# Fitting a minibinder around a tyrosine on a DUF695 protein

Let's begin with a tyrosine. It sat on a strand of our target, a DUF695 domain-containing protein from Bacteroidota, in a site that combined hydrophobic side chains with many acidic ones. Its partner was a helical minibinder of 75 residues.

Here was the target: MAFFSFKKENKEDKFWNWFIKNEEYIYKNVDNLELRDAIFDDITEHFQEIDENLTFEFSPIHENGIREFSISADGIEESFSAVNKMISKSPKLKNWQFNSFRQRIPGDELTINYGDYKIGYDDIYFTYSTENDELGIELFTRNFDDSGEMKNVIYILLDGLIGEYDVTVNINWIEWKKLEEKNIQNLQPLTDLRKVIDHRKKLN

And here was the starting binder: MSDRKDYRALAFLQRAAREYPGEDKISIEYVLKRLKKNPEIFEAFKELARKRGFEDDEEALEKFLEELLKSLFEF

Every structure and outcome came from computer prediction, and nothing was measured at the bench. Each design was built on the best one so far, which I'll call the parent, and all substitutions were in the binder.

## L to F at positions 10 and 72

L10, on helix 1, rested against that tyrosine, the target's Y114, along with N152, V153 and I156. L72, in the tail, also touched Y114 and made a backbone hydrogen bond with target N113. As long as both phenylalanines were included, the binder was predicted to outbind the parent by a wide margin, and this became the new parent.

F10 kept the same neighbours, while F72 kept the backbone bond and leaned on target I112. The larger rings probably filled this hydrophobic surface better, though I can't divide the credit.

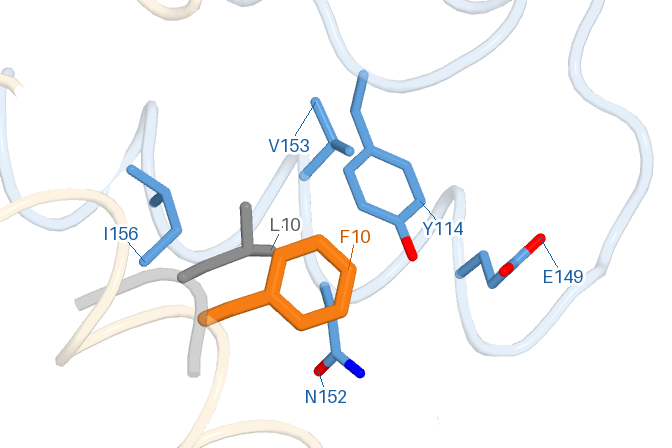
L to F at position 10, with the old side chain gray, the new one orange, and target Y114, N152, V153 and I156 blue. These views use one predicted model apiece and draw its polar contacts as dashes; the discussion ignores those that don't recur across predictions.

## D to F at position 6, F to R at position 10

D6, in the opening loop, grazed target N152, and F10 lay in the Y114 patch. This variant was expected to bind far less tightly than the parent.

F6 found no lasting partner, and R10 retained only target Y114 and I156. A charge among hydrophobic groups was one plausible cost.

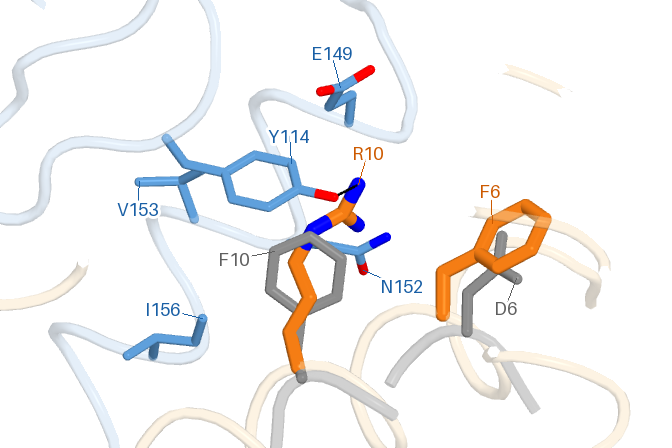
F to R at position 10 and D to F at position 6, with target Y114, N152 and I156.

## R to Y at position 18, L to I at position 48

On helix 1, R18 formed a salt bridge with target E57 and touched I105. L48, on helix 3, just reached target Y114. According to the prediction, the variant bound much worse than the parent.

The binder could not be placed reliably, so there were no new contacts to explain why.

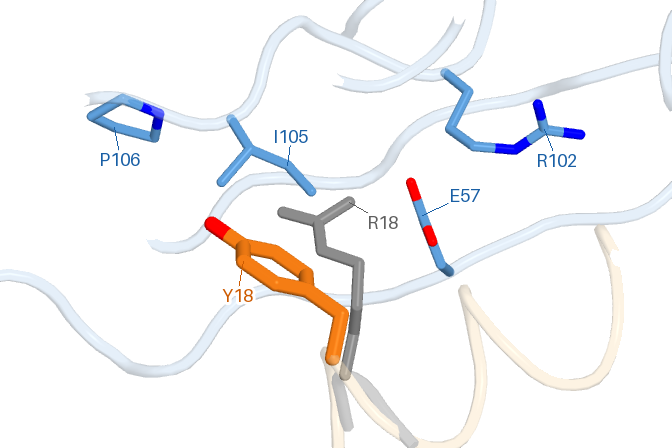
R to Y at position 18, with target E57, R102 and I105.

## F to L at position 10, R to N at position 34

F10 occupied the Y114 patch, while R34, on helix 2, paired with target D37 and D41 and lay against F40. With these substitutions, the modelled binder held the target less firmly.

L10 reached the same four residues, but N34 had no stable contact. The smaller side chain at 10, the lost salt bridges, or both could have been responsible.

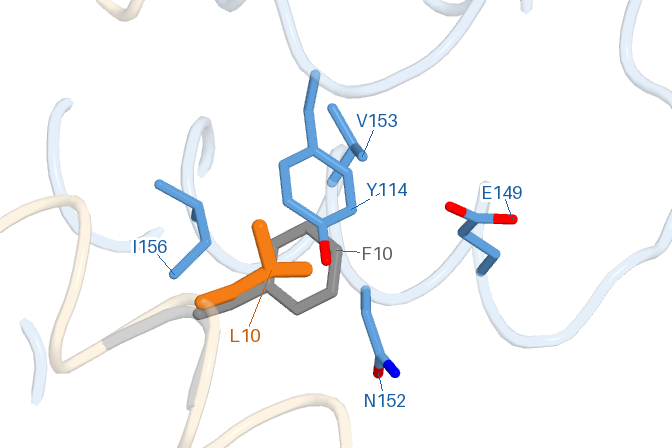
F to L at position 10, with target Y114, N152, V153 and I156.

## D to W at position 6

The parent's D6 only brushed target N152. Binding was computed for tryptophan here, and the substitution hurt it.

W6 settled on target G148 and E149, and its backbone bonded to N152. Elsewhere, binder E19 and K37 lost salt bridges to target R36 and D37, which may have outweighed the local gain.

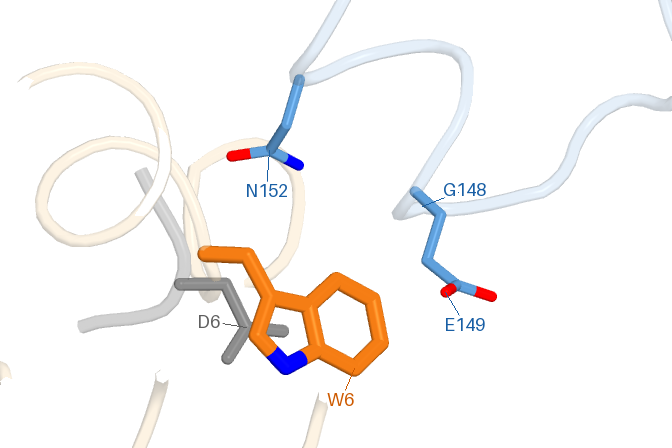
D to W at position 6, with target G148, E149 and N152.

## K to H at position 33, R to V at position 52

K33, on helix 2, paired with target D37, and R52, on helix 3, with target E149. The variant probably bound far worse, going by the prediction.

H33 scarcely reached D37, and V52 touched target G115. Binder K51 took over E149, but that apparently didn't make up for removing two positive charges facing acids.

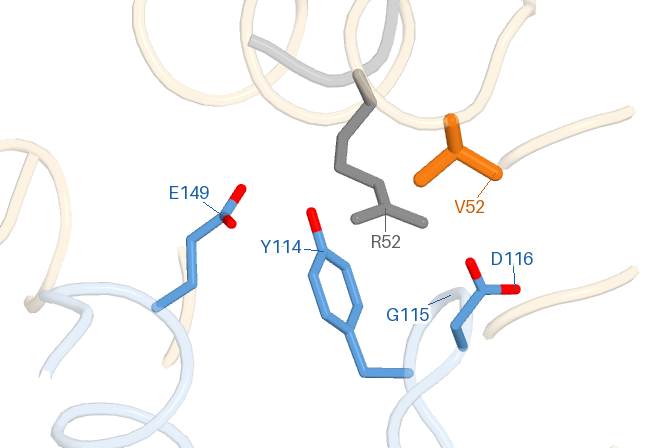
R to V at position 52, with target Y114, G115 and E149.

## Y to L at position 20, R to Q at position 34

Y20, in a loop, had no consistent partner, whereas R34 bridged target D37 and D41. As long as both substitutions were present, the binder was predicted to fall far short of the parent.

L20 skimmed target L33 and R36, and Q34 managed a hydrogen bond to D41. A neutral amide was likely a poor stand-in for arginine, although position 34 had again not changed alone.

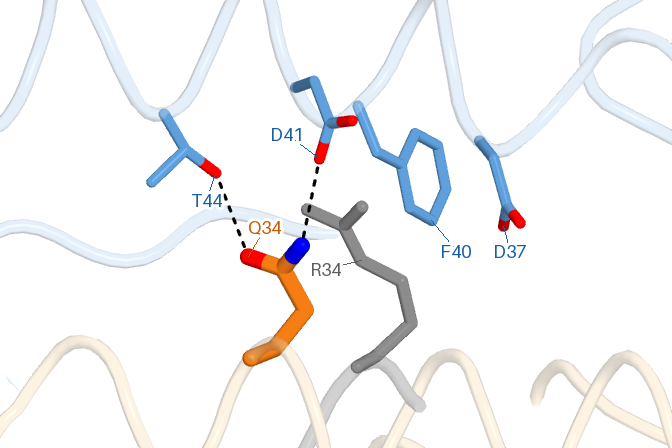
R to Q at position 34, with target D37, F40 and D41.

## R to L at position 18, F to Y at position 73

R18 paired with target E57, and the tail's F73 lay on target L110 and I112. This variant was expected to bind much less tightly than the parent.

Y73 kept those neighbours, but L18 hardly met E57. I suspect the missing salt bridge, though the added hydroxyl may also have cost something.

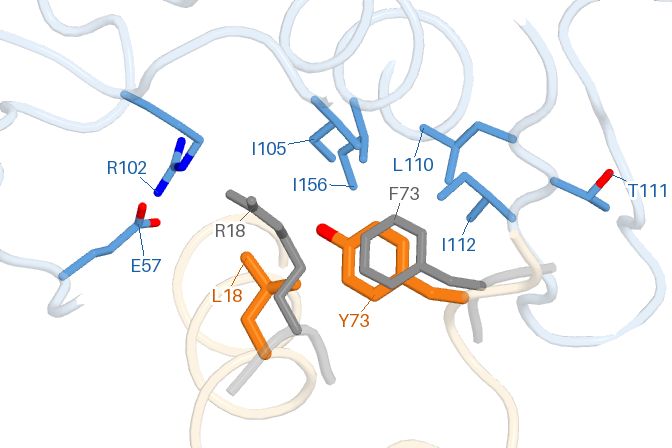
F to Y at position 73 and R to L at position 18, with target E57, L110 and I112.

## K to R at position 51

K51, on helix 3, made only glancing contact with target E149. According to the prediction, the arginine variant bound worse than the parent.

R51 kept the charge but had no steady partner. The contacts offered little explanation.

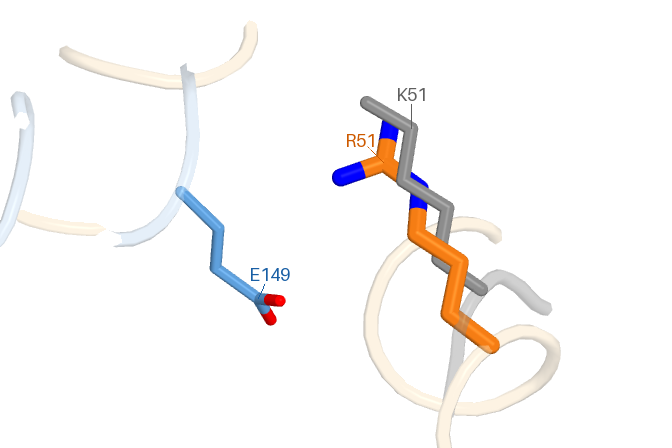
K to R at position 51, with target E149.

## M to G at position 1, R to S at position 15

The terminal M1 touched target Y155. R15, on helix 1, contacted target T55 and E57 and paired with D74, close to the positive R102. With both substitutions, the modelled binder held the target about as firmly, and the parent stayed.

G1 let go, while S15 hydrogen-bonded to E57 and R102. Those bonds and relief from charge repulsion may have balanced the losses.

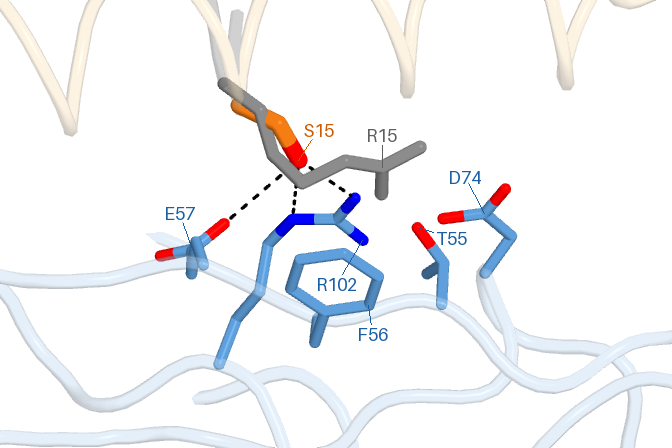
R to S at position 15, with target T55, E57, D74 and R102.

## Y to I at position 7

Y7, on helix 1, nestled against target D74, Y155 and I156 and hydrogen-bonded to R102 and D159. Binding was computed for isoleucine, which hurt it badly.

No trustworthy arrangement of the complex emerged. Isoleucine has neither ring nor hydroxyl, so presumably it couldn't reproduce that mix of packing and hydrogen bonding.

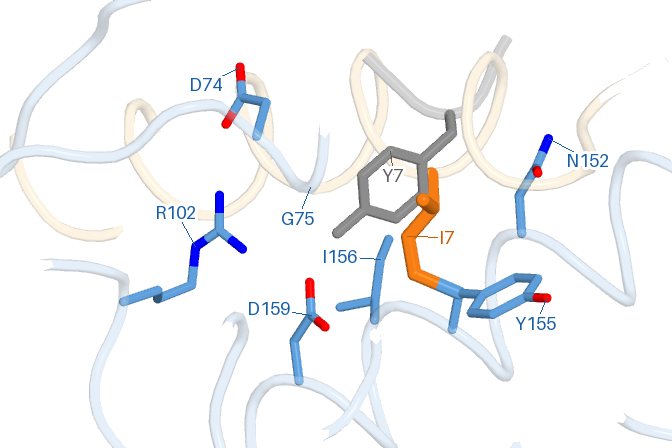
Y to I at position 7, with target D74, R102, Y155, I156 and D159.

## L to I at position 68

L68, on helix 4, leaned on target Y114. The isoleucine variant probably bound better, by the prediction, and it became the parent.

I68 touched the same tyrosine. Branching nearer the backbone may have improved the fit, but the contacts didn't show why.

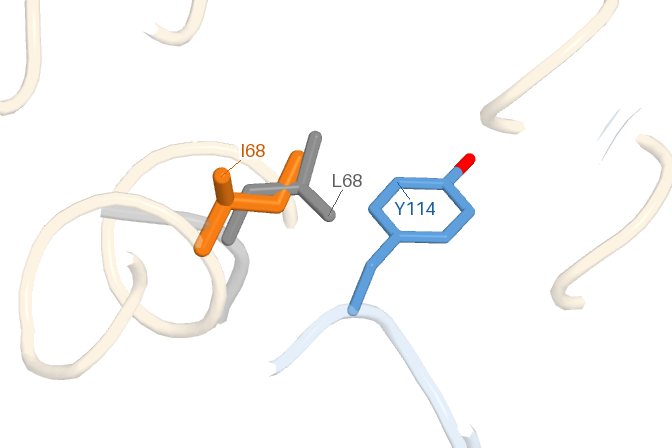
L to I at position 68, with target Y114.

## D to Q at position 6, F to Y at position 10

D6 still grazed target N152, and F10 met target Y114, N152, V153 and I156. As long as this pair was included, the binder was predicted to underperform the parent severely.

Q6 also only grazed N152, while Y10 lost V153. The patch may have had no good place for a hydroxyl, though the glutamine could have contributed.

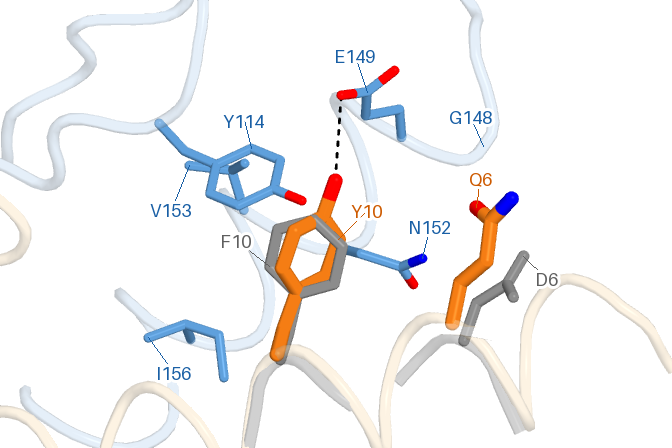
F to Y at position 10 and D to Q at position 6, with target Y114, N152, V153 and I156.

## S to L at position 71, E to N at position 74

S71, on helix 4, hydrogen-bonded to target N113. The tail's E74 bonded to target N113 and the T111 backbone, and paired with K118. This variant was expected to bind far less tightly than the parent.

The binder shifted. L71 met target Y114 and G115, bonding to the latter's backbone, while N74 merely touched N113. Losing the tail's polar links to the strand was a likely cause.

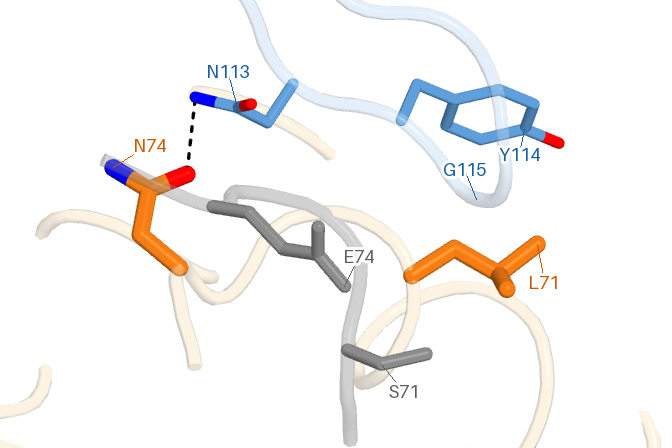
E to N at position 74 and S to L at position 71, with the old binder laid onto the new pose beside target N113, Y114 and G115.

## D to W at position 6, Q to A at position 14

D6 lightly touched target N152, while Q14, on helix 1, hydrogen-bonded to target E57 and rested on I156. According to the prediction, this variant bound better than the parent, and both substitutions were kept.

W6 again lay on target G148 and E149, A14 hardly reached I156, and binder D3 gained a salt bridge to target K151. Remember that W6 alone had lowered predicted binding. Its effect may have depended on A14 or I68, or the alanine itself may have supplied the gain.

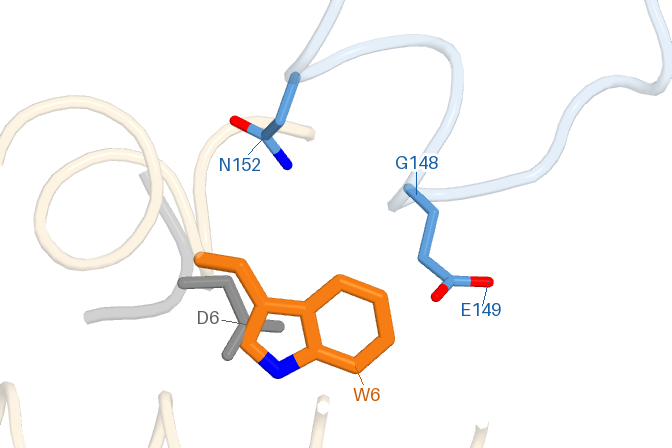
D to W at position 6, with target G148, E149 and N152.

## What this target wanted

That last design was the best, predicted to bind far better than the start. It carried W6, F10, A14, I68 and F72.

Here was its sequence: MSDRKWYRAFAFLARAAREYPGEDKISIEYVLKRLKKNPEIFEAFKELARKRGFEDDEEALEKFLEEILKSFFEF

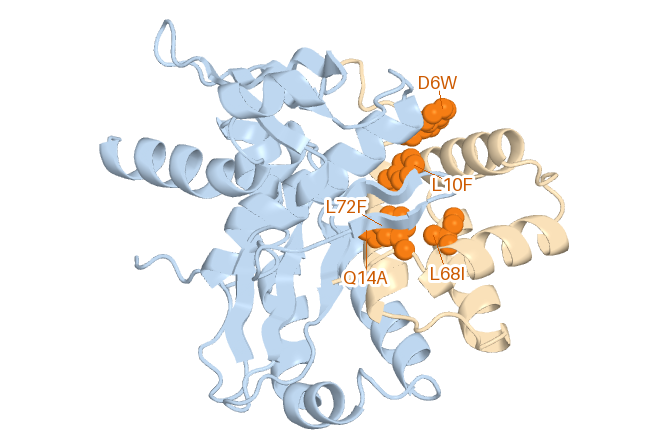
The final complex, with the target pale blue, the binder pale orange and the side chains that differ from the start as orange spheres.

So what should you take away? The predictions favored hydrophobic packing around target Y114, with phenylalanines at binder positions 10 and 72 and isoleucine at 68. They favored tyrosine at 7, bonded to target R102 and D159, and a tail held along the target's strand, with S71 and E74 intact. Facing the target's acids, they favored designs that kept positive side chains at 18, 33, 34 and 52, while R15 appeared replaceable. Tryptophan at 6 came out ahead only alongside A14 and I68.

They disfavored isoleucine at 7 and arginine at 51, as well as designs that put a charge or hydroxyl at 10, removed those positive charges or loosened the tail. Most of that evidence came from paired substitutions, so the clearest single-position lessons were at 7, 51 and 68.